Variants of a minibinder against AP complex subunit sigma

The target was the eukaryotic AP complex subunit sigma: MMRFMLLFSRQGKVRLQKWFNAIGDKERKKITRELVSLVLSRRPKMCNFLDWKDYKVVYKRYASLFFCCAIEESDNELLALEVIHRFVEILDKYFGSVCELDIIFNFEKAYFILDEFLLAGEIQESSKNKVLRAVENSDALQEENQEAEATRSILEEFGLS

The starting binder was: DGVFEILDLMSKKQKLDFLQEVGDILQDYLNAHVPKEEKKFWNAFGAFRKMAQERHKSGKATLAEMRKIFQGFRILHQMAKKLLQ

Co-folded model of the target and the binder:
């Protein structure tokens, strides 16, 4: 069972976090600090699997982001790595060449995608299109007229239109 | 927008520092990916970044101004991605 997932930058700044067990804020911060430091200290060609305390840790760098997943010792590391890979594929399809800024500028959408992906992973493994459709349906329900007007105003002010 | 809803627990100084961090990350991205030959883009980015830095230095930006800065960085990032396609 997955215990948590972290996305963080090369500088150690956490961009997304999802915790599946009831863990207090102080313990989450301690785990995060220690694990981010450990993962960032590893050379790029080192194994993507770690044993850390009572967890198996699986991580992968994609562009400017590190994807990190903690699983129980009885869980399969290769399946966890495949979970990370599929999540990256979904983000890449949605955002186009996903990078840290996409997550920063769209963190609510990024969390929505993560939640839909994890729910689909519990039900059906081949659900990338379902996740993307759920995200697209959410986009359609969010009336974006106010954002479009603000965007146009900024473009006009700075000569970018 | 969702970013400023989560940031509502933050002080004004913390919000401005966050915007400065976003600007720095965007600057690094643009330097790595956008050719200097894109003069119209670089001129617009330069003007926008200068305005954002002045608001950070002053410490007096309104919430509306901070939202405008965040949206502007977002737009500049989107335009940069289009230039690279």
């Amino acid at each position: 069972m997955m215990r948590f997932m972290l996305l963080f930058s090369r500088q150690g700044k956490v961009r997304l976090q999802k915790w599946f067990n009831a863990i207090g804020d102080k313990e989450r911060k301690k785990i995060t600090r220690e694990l981010v430091s450990l993962v960032l200290s590893r050379r790029p060609k080192m194994c993507n699997f770690l044993d850390w305390k009572d967890y198996k840790v699986v991580y992968k760098r994609y562009a400017s982001l590190f994807f990190c997943c903690a699983i129980e010792e009885s869980d399969n590391e290769l399946l966890a790595l495949e979970v990370i890979h599929r999540f990256v594929e979904i983000l890449d399809k949605y955002f186009g060449s996903v990078c840290e800024l996409d997550i920063i500028f769209n963190f609510e959408k990024a969390y929505f995608i993560l939640d839909e992906f994890l729910l689909a992973g519990e039900i059906q493994e081949s659900s990338k299109n379902k996740v993307l459709r759920a995200v697209e349906n959410s986009d359609a329900l969010q009336e974006e007229n106010q954002e479009a007007e603000a965007t146009r105003s900024i473009l006009e002010e700075f000569g970018l239109s | 927008d969702g970013v400023f809803e989560i940031l509502d627990l933050m002080s004004k100084k913390q919000k401005l520092d966050f915007l400065q961090e976003v600007g720095d990350i965007l600057q690094d991205y643009l330097n790595a990916h956008v050719p200097k030959e894109e003069k119209k883009f670089w001129n617009a980015f330069g003007a926008f970044r200068k305005m954002a830095q002045e608001r950070h230095k002053s410490g007096k930006a309104t919430l509306a101004e901070m939202r405008k800065i965040f949206q502007g960085f977002r737009i500049l990032h989107q335009m940069a991605k289009k230039l690279l396609q």

All structures and effects on binding described here were computed, not measured by experiment.

1. The binder received F73->Y and K81->M, both in helix 3. F73 had rested against target F105, while K81 had formed a salt bridge with target D102 and hydrogen bonds to the backbone of target F95 and G96. The predicted outcome for binding was a decline. Y73 still met F105, but M81 only grazed D102. Losing the lysine's charged, hydrogen-bonding tip was the likelier cause, although the tyrosine may have contributed.

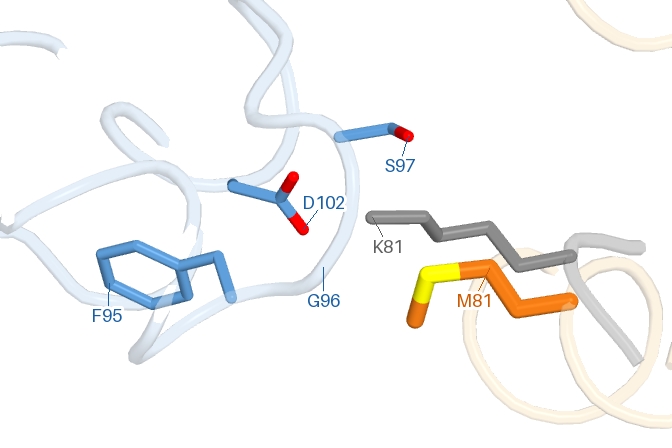
Binder mutation K81->M, with the old side chain gray, the new one orange, and target F95, G96, S97 and D102 blue. Dashes in these pictures mark polar contacts in a single prediction; the discussion ignores those that don't recur across predictions.

2. E21->V in helix 1 and F70->N in helix 3 were applied to the starting binder, where E21 had paired with target R15 and F70 had lain against target F105. The result was likely a far poorer binder than the start. It could not be placed reliably on the target, so its contacts were unknown. Removing a salt bridge and making an aromatic contact polar could each have been costly.

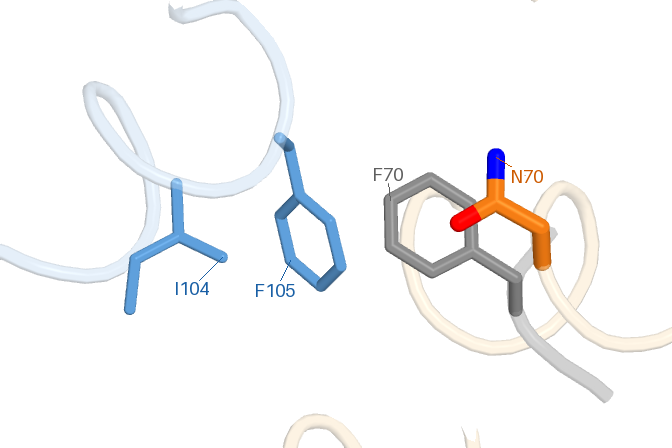
Binder mutation F70->N beside target I104 and F105.

3. K68->H and H77->I altered binder helix 3, where K68 had made a salt bridge with target E157 and H77 had touched target L101 and F105. Relative to the start, predicted binding moved downward. The modelled placement was too uncertain to explain why. Histidine is shorter than lysine and mostly uncharged, and branched isoleucine differs in shape from a flat ring, so either mutation could have been responsible.

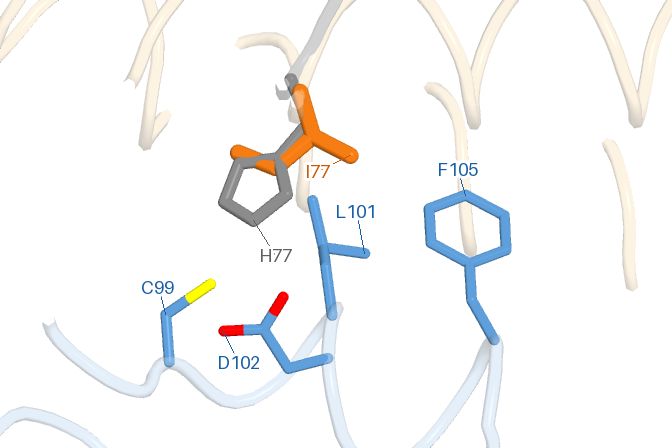
Binder mutation H77->I with target C99, L101, D102 and F105.

4. The binder was given V3->M in its N-terminal loop and K81->Y in helix 3. V3 had contacted target F107, and K81 had engaged target D102 and the backbone of F95 and G96. The computed outcome was weaker binding than at the start. M3 spread across target I104 through F107, while Y81 merely brushed target G96. A second replacement of K81 had now accompanied a decline, suggesting that its polar bonds were worth more than the wider loop contact.

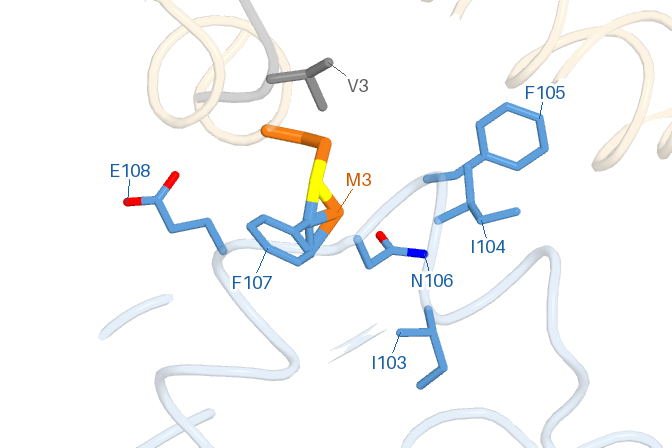
Binder mutation V3->M alongside target residues I103 through E108.

5. I25->G in helix 1 and F73->I in helix 3 shrank two binder side chains. I25 had leaned on target E100 and L101, and F73 on target F105. This design was expected to bind less well than the start. Both new residues were almost out of reach of the target. Binder F18 gained target I104, but binder Y29 lost L101 and binder R74 lost its hydrogen bond to target N106. The smaller residues probably left this hydrophobic patch poorly covered.

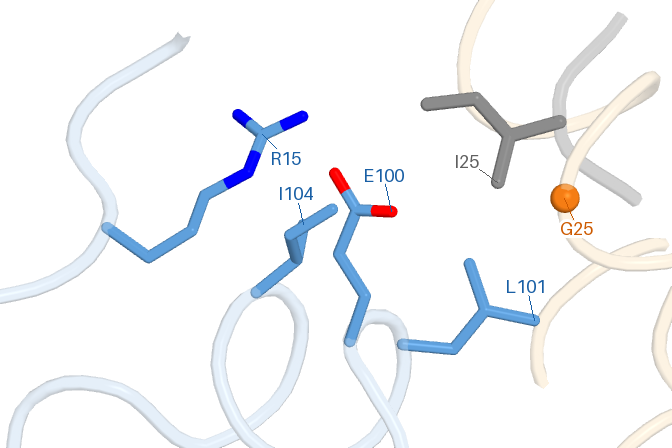
Binder mutation I25->G with target R15, E100, L101 and I104.

6. Q71->L was made alone in binder helix 3, where the glutamine had only skimmed target I154. The direction of predicted binding was upward, and this design replaced the start as the best so far. L71 settled against target E147, A150 and I154. Elsewhere, binder F18 reached target I104, and binder A44 and A47 reached target F158. Leucine probably suited the largely nonpolar face of this target helix better than a polar amide did.

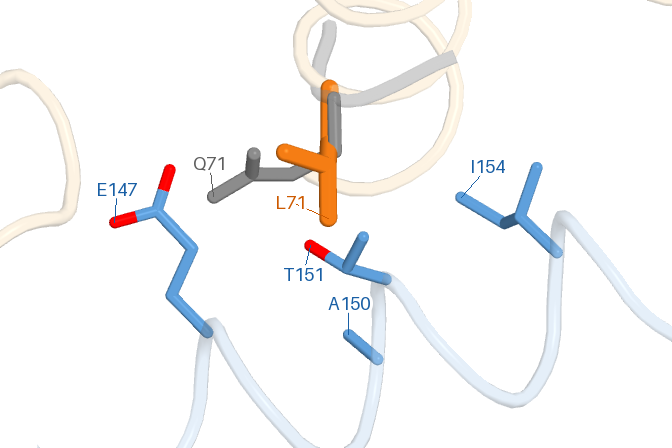
Binder mutation Q71->L facing target E147, A150, T151 and I154.

7. With L71 retained, the binder received L9->G in the loop and A47->Q in helix 2. L9 had made no lasting contact with the target, and A47 had touched target F158. The predicted outcome was an improvement, and both mutations were carried forward. G9 likewise had no stable partner and Q47 stayed on F158, while binder A44 gained target L160 and binder K68 gained F158. A longer side chain or a more flexible loop may have improved the fit, but the contacts did not settle which.

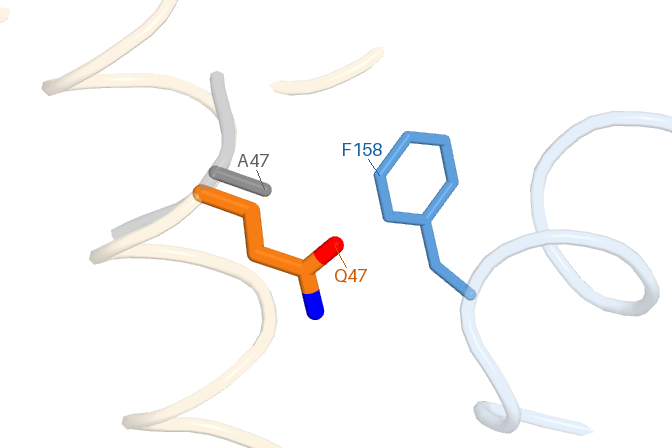
Binder mutation A47->Q next to target F158.

8. H77->F exchanged one ring for another in binder helix 3, where the histidine had been touching target L101, D102 and F105. Predicted binding was on par with the best design so far, so H77 stayed. F77 kept those neighbors and added target C99. This suggested that a flat ring was sufficient here and that histidine's polar nitrogens were not essential.

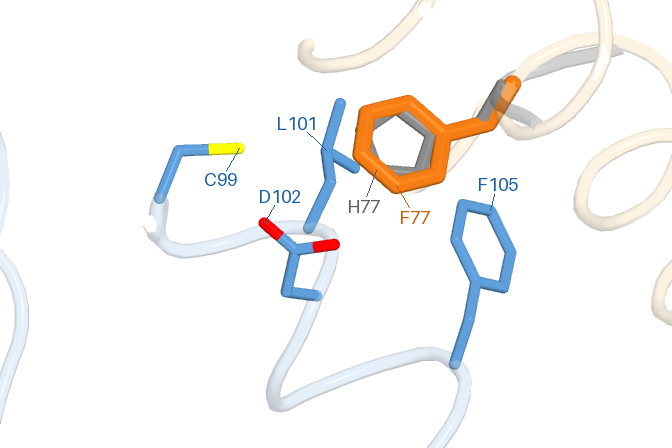
Binder mutation H77->F among target C99, L101, D102 and F105.

9. I6->N in the binder's loop was combined with R74->L in helix 3. I6 had contacted target F107 and E108. R74 had lain along target F105, hydrogen-bonded to N106 and formed a salt bridge with E147. Predicted binding moved steeply downward from the best design so far. N6 hardly reached F107, and L74 kept only its nonpolar contact with F105. The loss of hydrophobic contact in the loop, of polar bonds from the helix, or of both probably explained the drop.

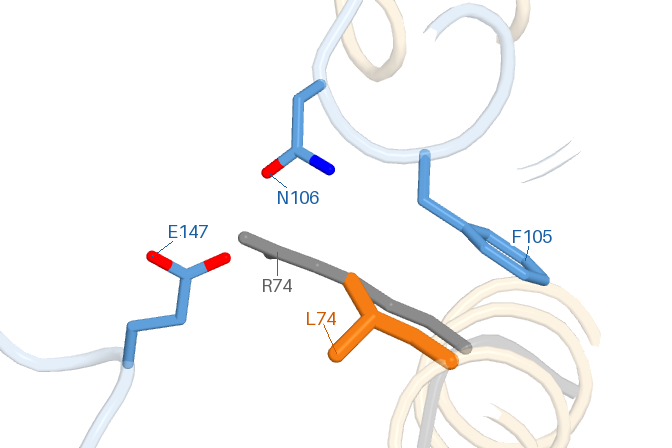
Binder mutation R74->L with target F105, N106 and E147.

10. The binder was changed by I25->F in helix 1 and M79->L in helix 3, positions that had touched target L101 and L160, respectively. The computed outcome was a large decline in binding from the best design so far. Both contacts survived and F25 also reached target I104, although binder K68 lost target F158. These small shifts did not explain so large a drop. The ring may have been too bulky, or leucine may have fitted less well than flexible methionine.

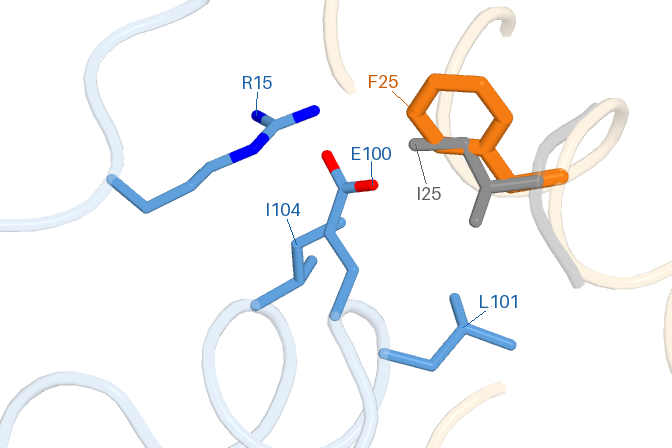
Binder mutation I25->F near target R15, E100, L101 and I104.

11. L71->Q and Q78->E were both made in binder helix 3. L71 had covered target A150 and I154, whereas Q78 had no consistent partner. This was likely a much poorer binder than the best design so far. Q71 touched only I154, and E78 formed no stable contact. Binder Q47 and K68 lost target F158, and binder F48 lost I154. The result agreed with the benefit of leucine in design 6, although adding a negative charge against a rather acidic site may also have hurt.

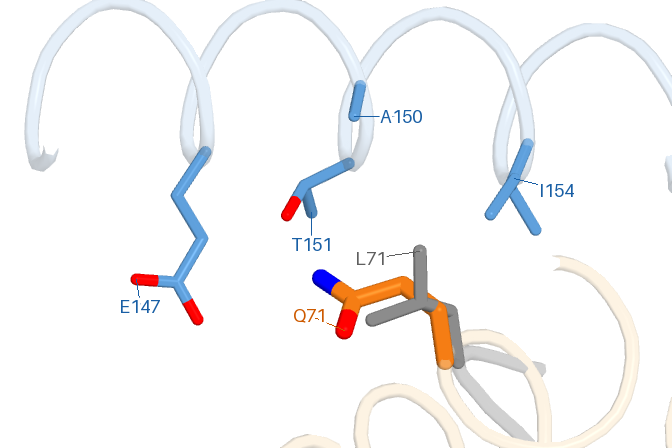
Binder mutation L71->Q opposite target E147, A150, T151 and I154.

12. E5->A in the binder's loop came with F41->I in helix 2. E5 had no persistent contact in the best design so far, though in the start it had sat near the like charge of target E108. F41 had only grazed target L160. Predicted binding moved upward, and both mutations were kept. A5 rested against E108, binder V3 gained target E147, and binder I6 gained target I104, while I41 remained marginal. Relief of charge repulsion plausibly let the loop settle closer, but neither mutation was tested alone.

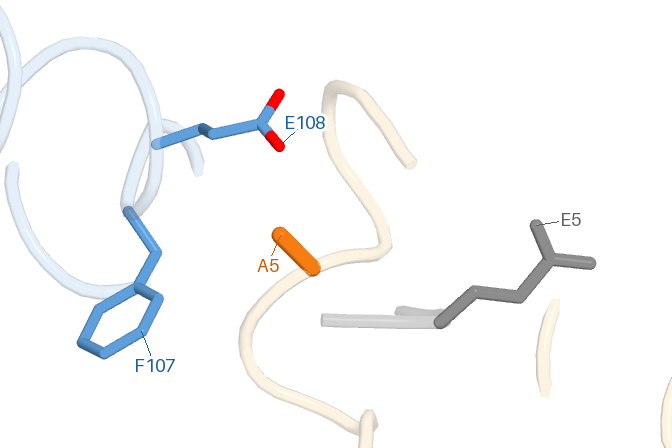
Binder mutation E5->A near target F107 and E108, with the old binder laid onto the new pose.

13. The binder received I25->L in helix 1, where isoleucine had been in contact with target L101. The predicted outcome was essentially no change from the best design so far, and I25 was retained. L25 touched target E100 and L101, and binder F18 gained target I104. A medium-sized aliphatic residue seemed to serve with either branching pattern. Glycine and phenylalanine had appeared in poorer designs, though each alongside another mutation.

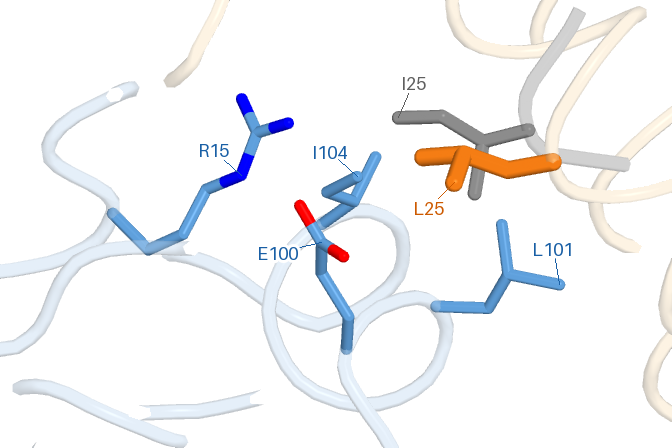
Binder mutation I25->L with target R15, E100, L101 and I104.

14. Q47->Y replaced a glutamine in binder helix 2 that had lain against target F158. The design was expected to bind about as well as the best so far, and was not carried forward. Y47 still met F158. Binder K40 gained a hydrogen bond to the backbone of target G159, binder A44 shifted from target L160 to F158, and binder K68 lost target I154 and F158. The gains and losses may have cancelled.

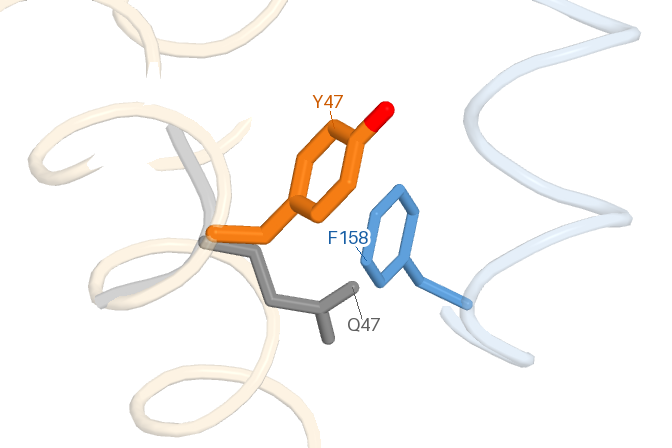
Binder mutation Q47->Y beside target F158.

15. R74->K swapped basic residues in binder helix 3. The arginine had rested on target F105, hydrogen-bonded to that residue's backbone and to target N106, and paired with target E147. Predicted binding moved in neither direction from the best design so far, so R74 stayed. K74 preserved everything except the bond to N106. That bond therefore appeared dispensable when a long, positive side chain still linked F105 and E147.

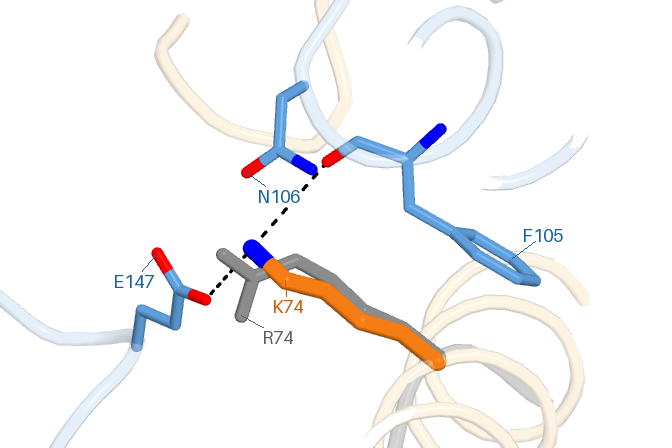
Binder mutation R74->K with target F105, N106 and E147.

The best design overall was design 12, which carried E5->A, L9->G, F41->I, A47->Q and Q71->L and was predicted to bind far better than the start. Its sequence was: DGVFAILDGMSKKQKLDFLQEVGDILQDYLNAHVPKEEKKIWNAFGQFRKMAQERHKSGKATLAEMRKIFLGFRILHQMAKKLLQ

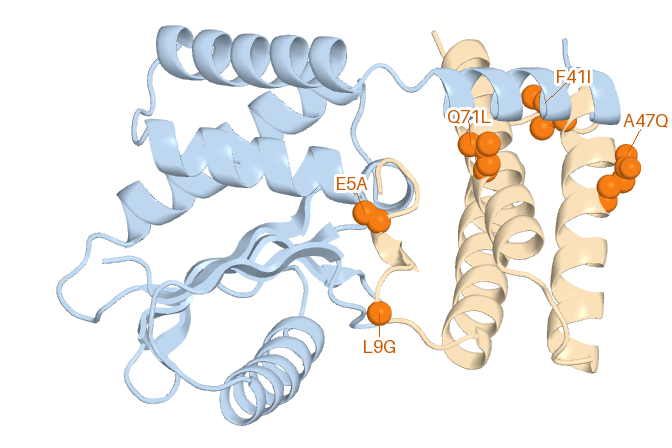
The whole final complex, with the target pale blue, the binder pale orange, and side chains that differ from the start shown as orange spheres.

The predictions favored a binder that covered two hydrophobic areas of the target. Around target L101 and F105, the interface was carried by binder V22, I25, L26, Y29, F70, F73 and H77. Isoleucine or leucine served at position 25, and histidine or phenylalanine at 77. Along target A150, I154, F158 and L160, the interface included binder A44, Q47, F48, L71, I75, L76 and M79. Leucine at 71 had the clearest support, as the only mutation to improve predicted binding on its own.

Around these areas, the predictions favored complementary charges: binder E21 with target R15, binder K68 with target E157, binder K81 with target D102, and arginine or lysine at binder position 74 with target E147. In the binder's loop, they favored a hydrophobic I6 and a small, neutral residue at position 5, near target E108. They argued against removing those salt bridges, shrinking the central hydrophobic residues or making them polar, and possibly against a bulky ring at binder position 25. These cautions and the loop preferences came from paired mutations, so the share of each individual change remained uncertain.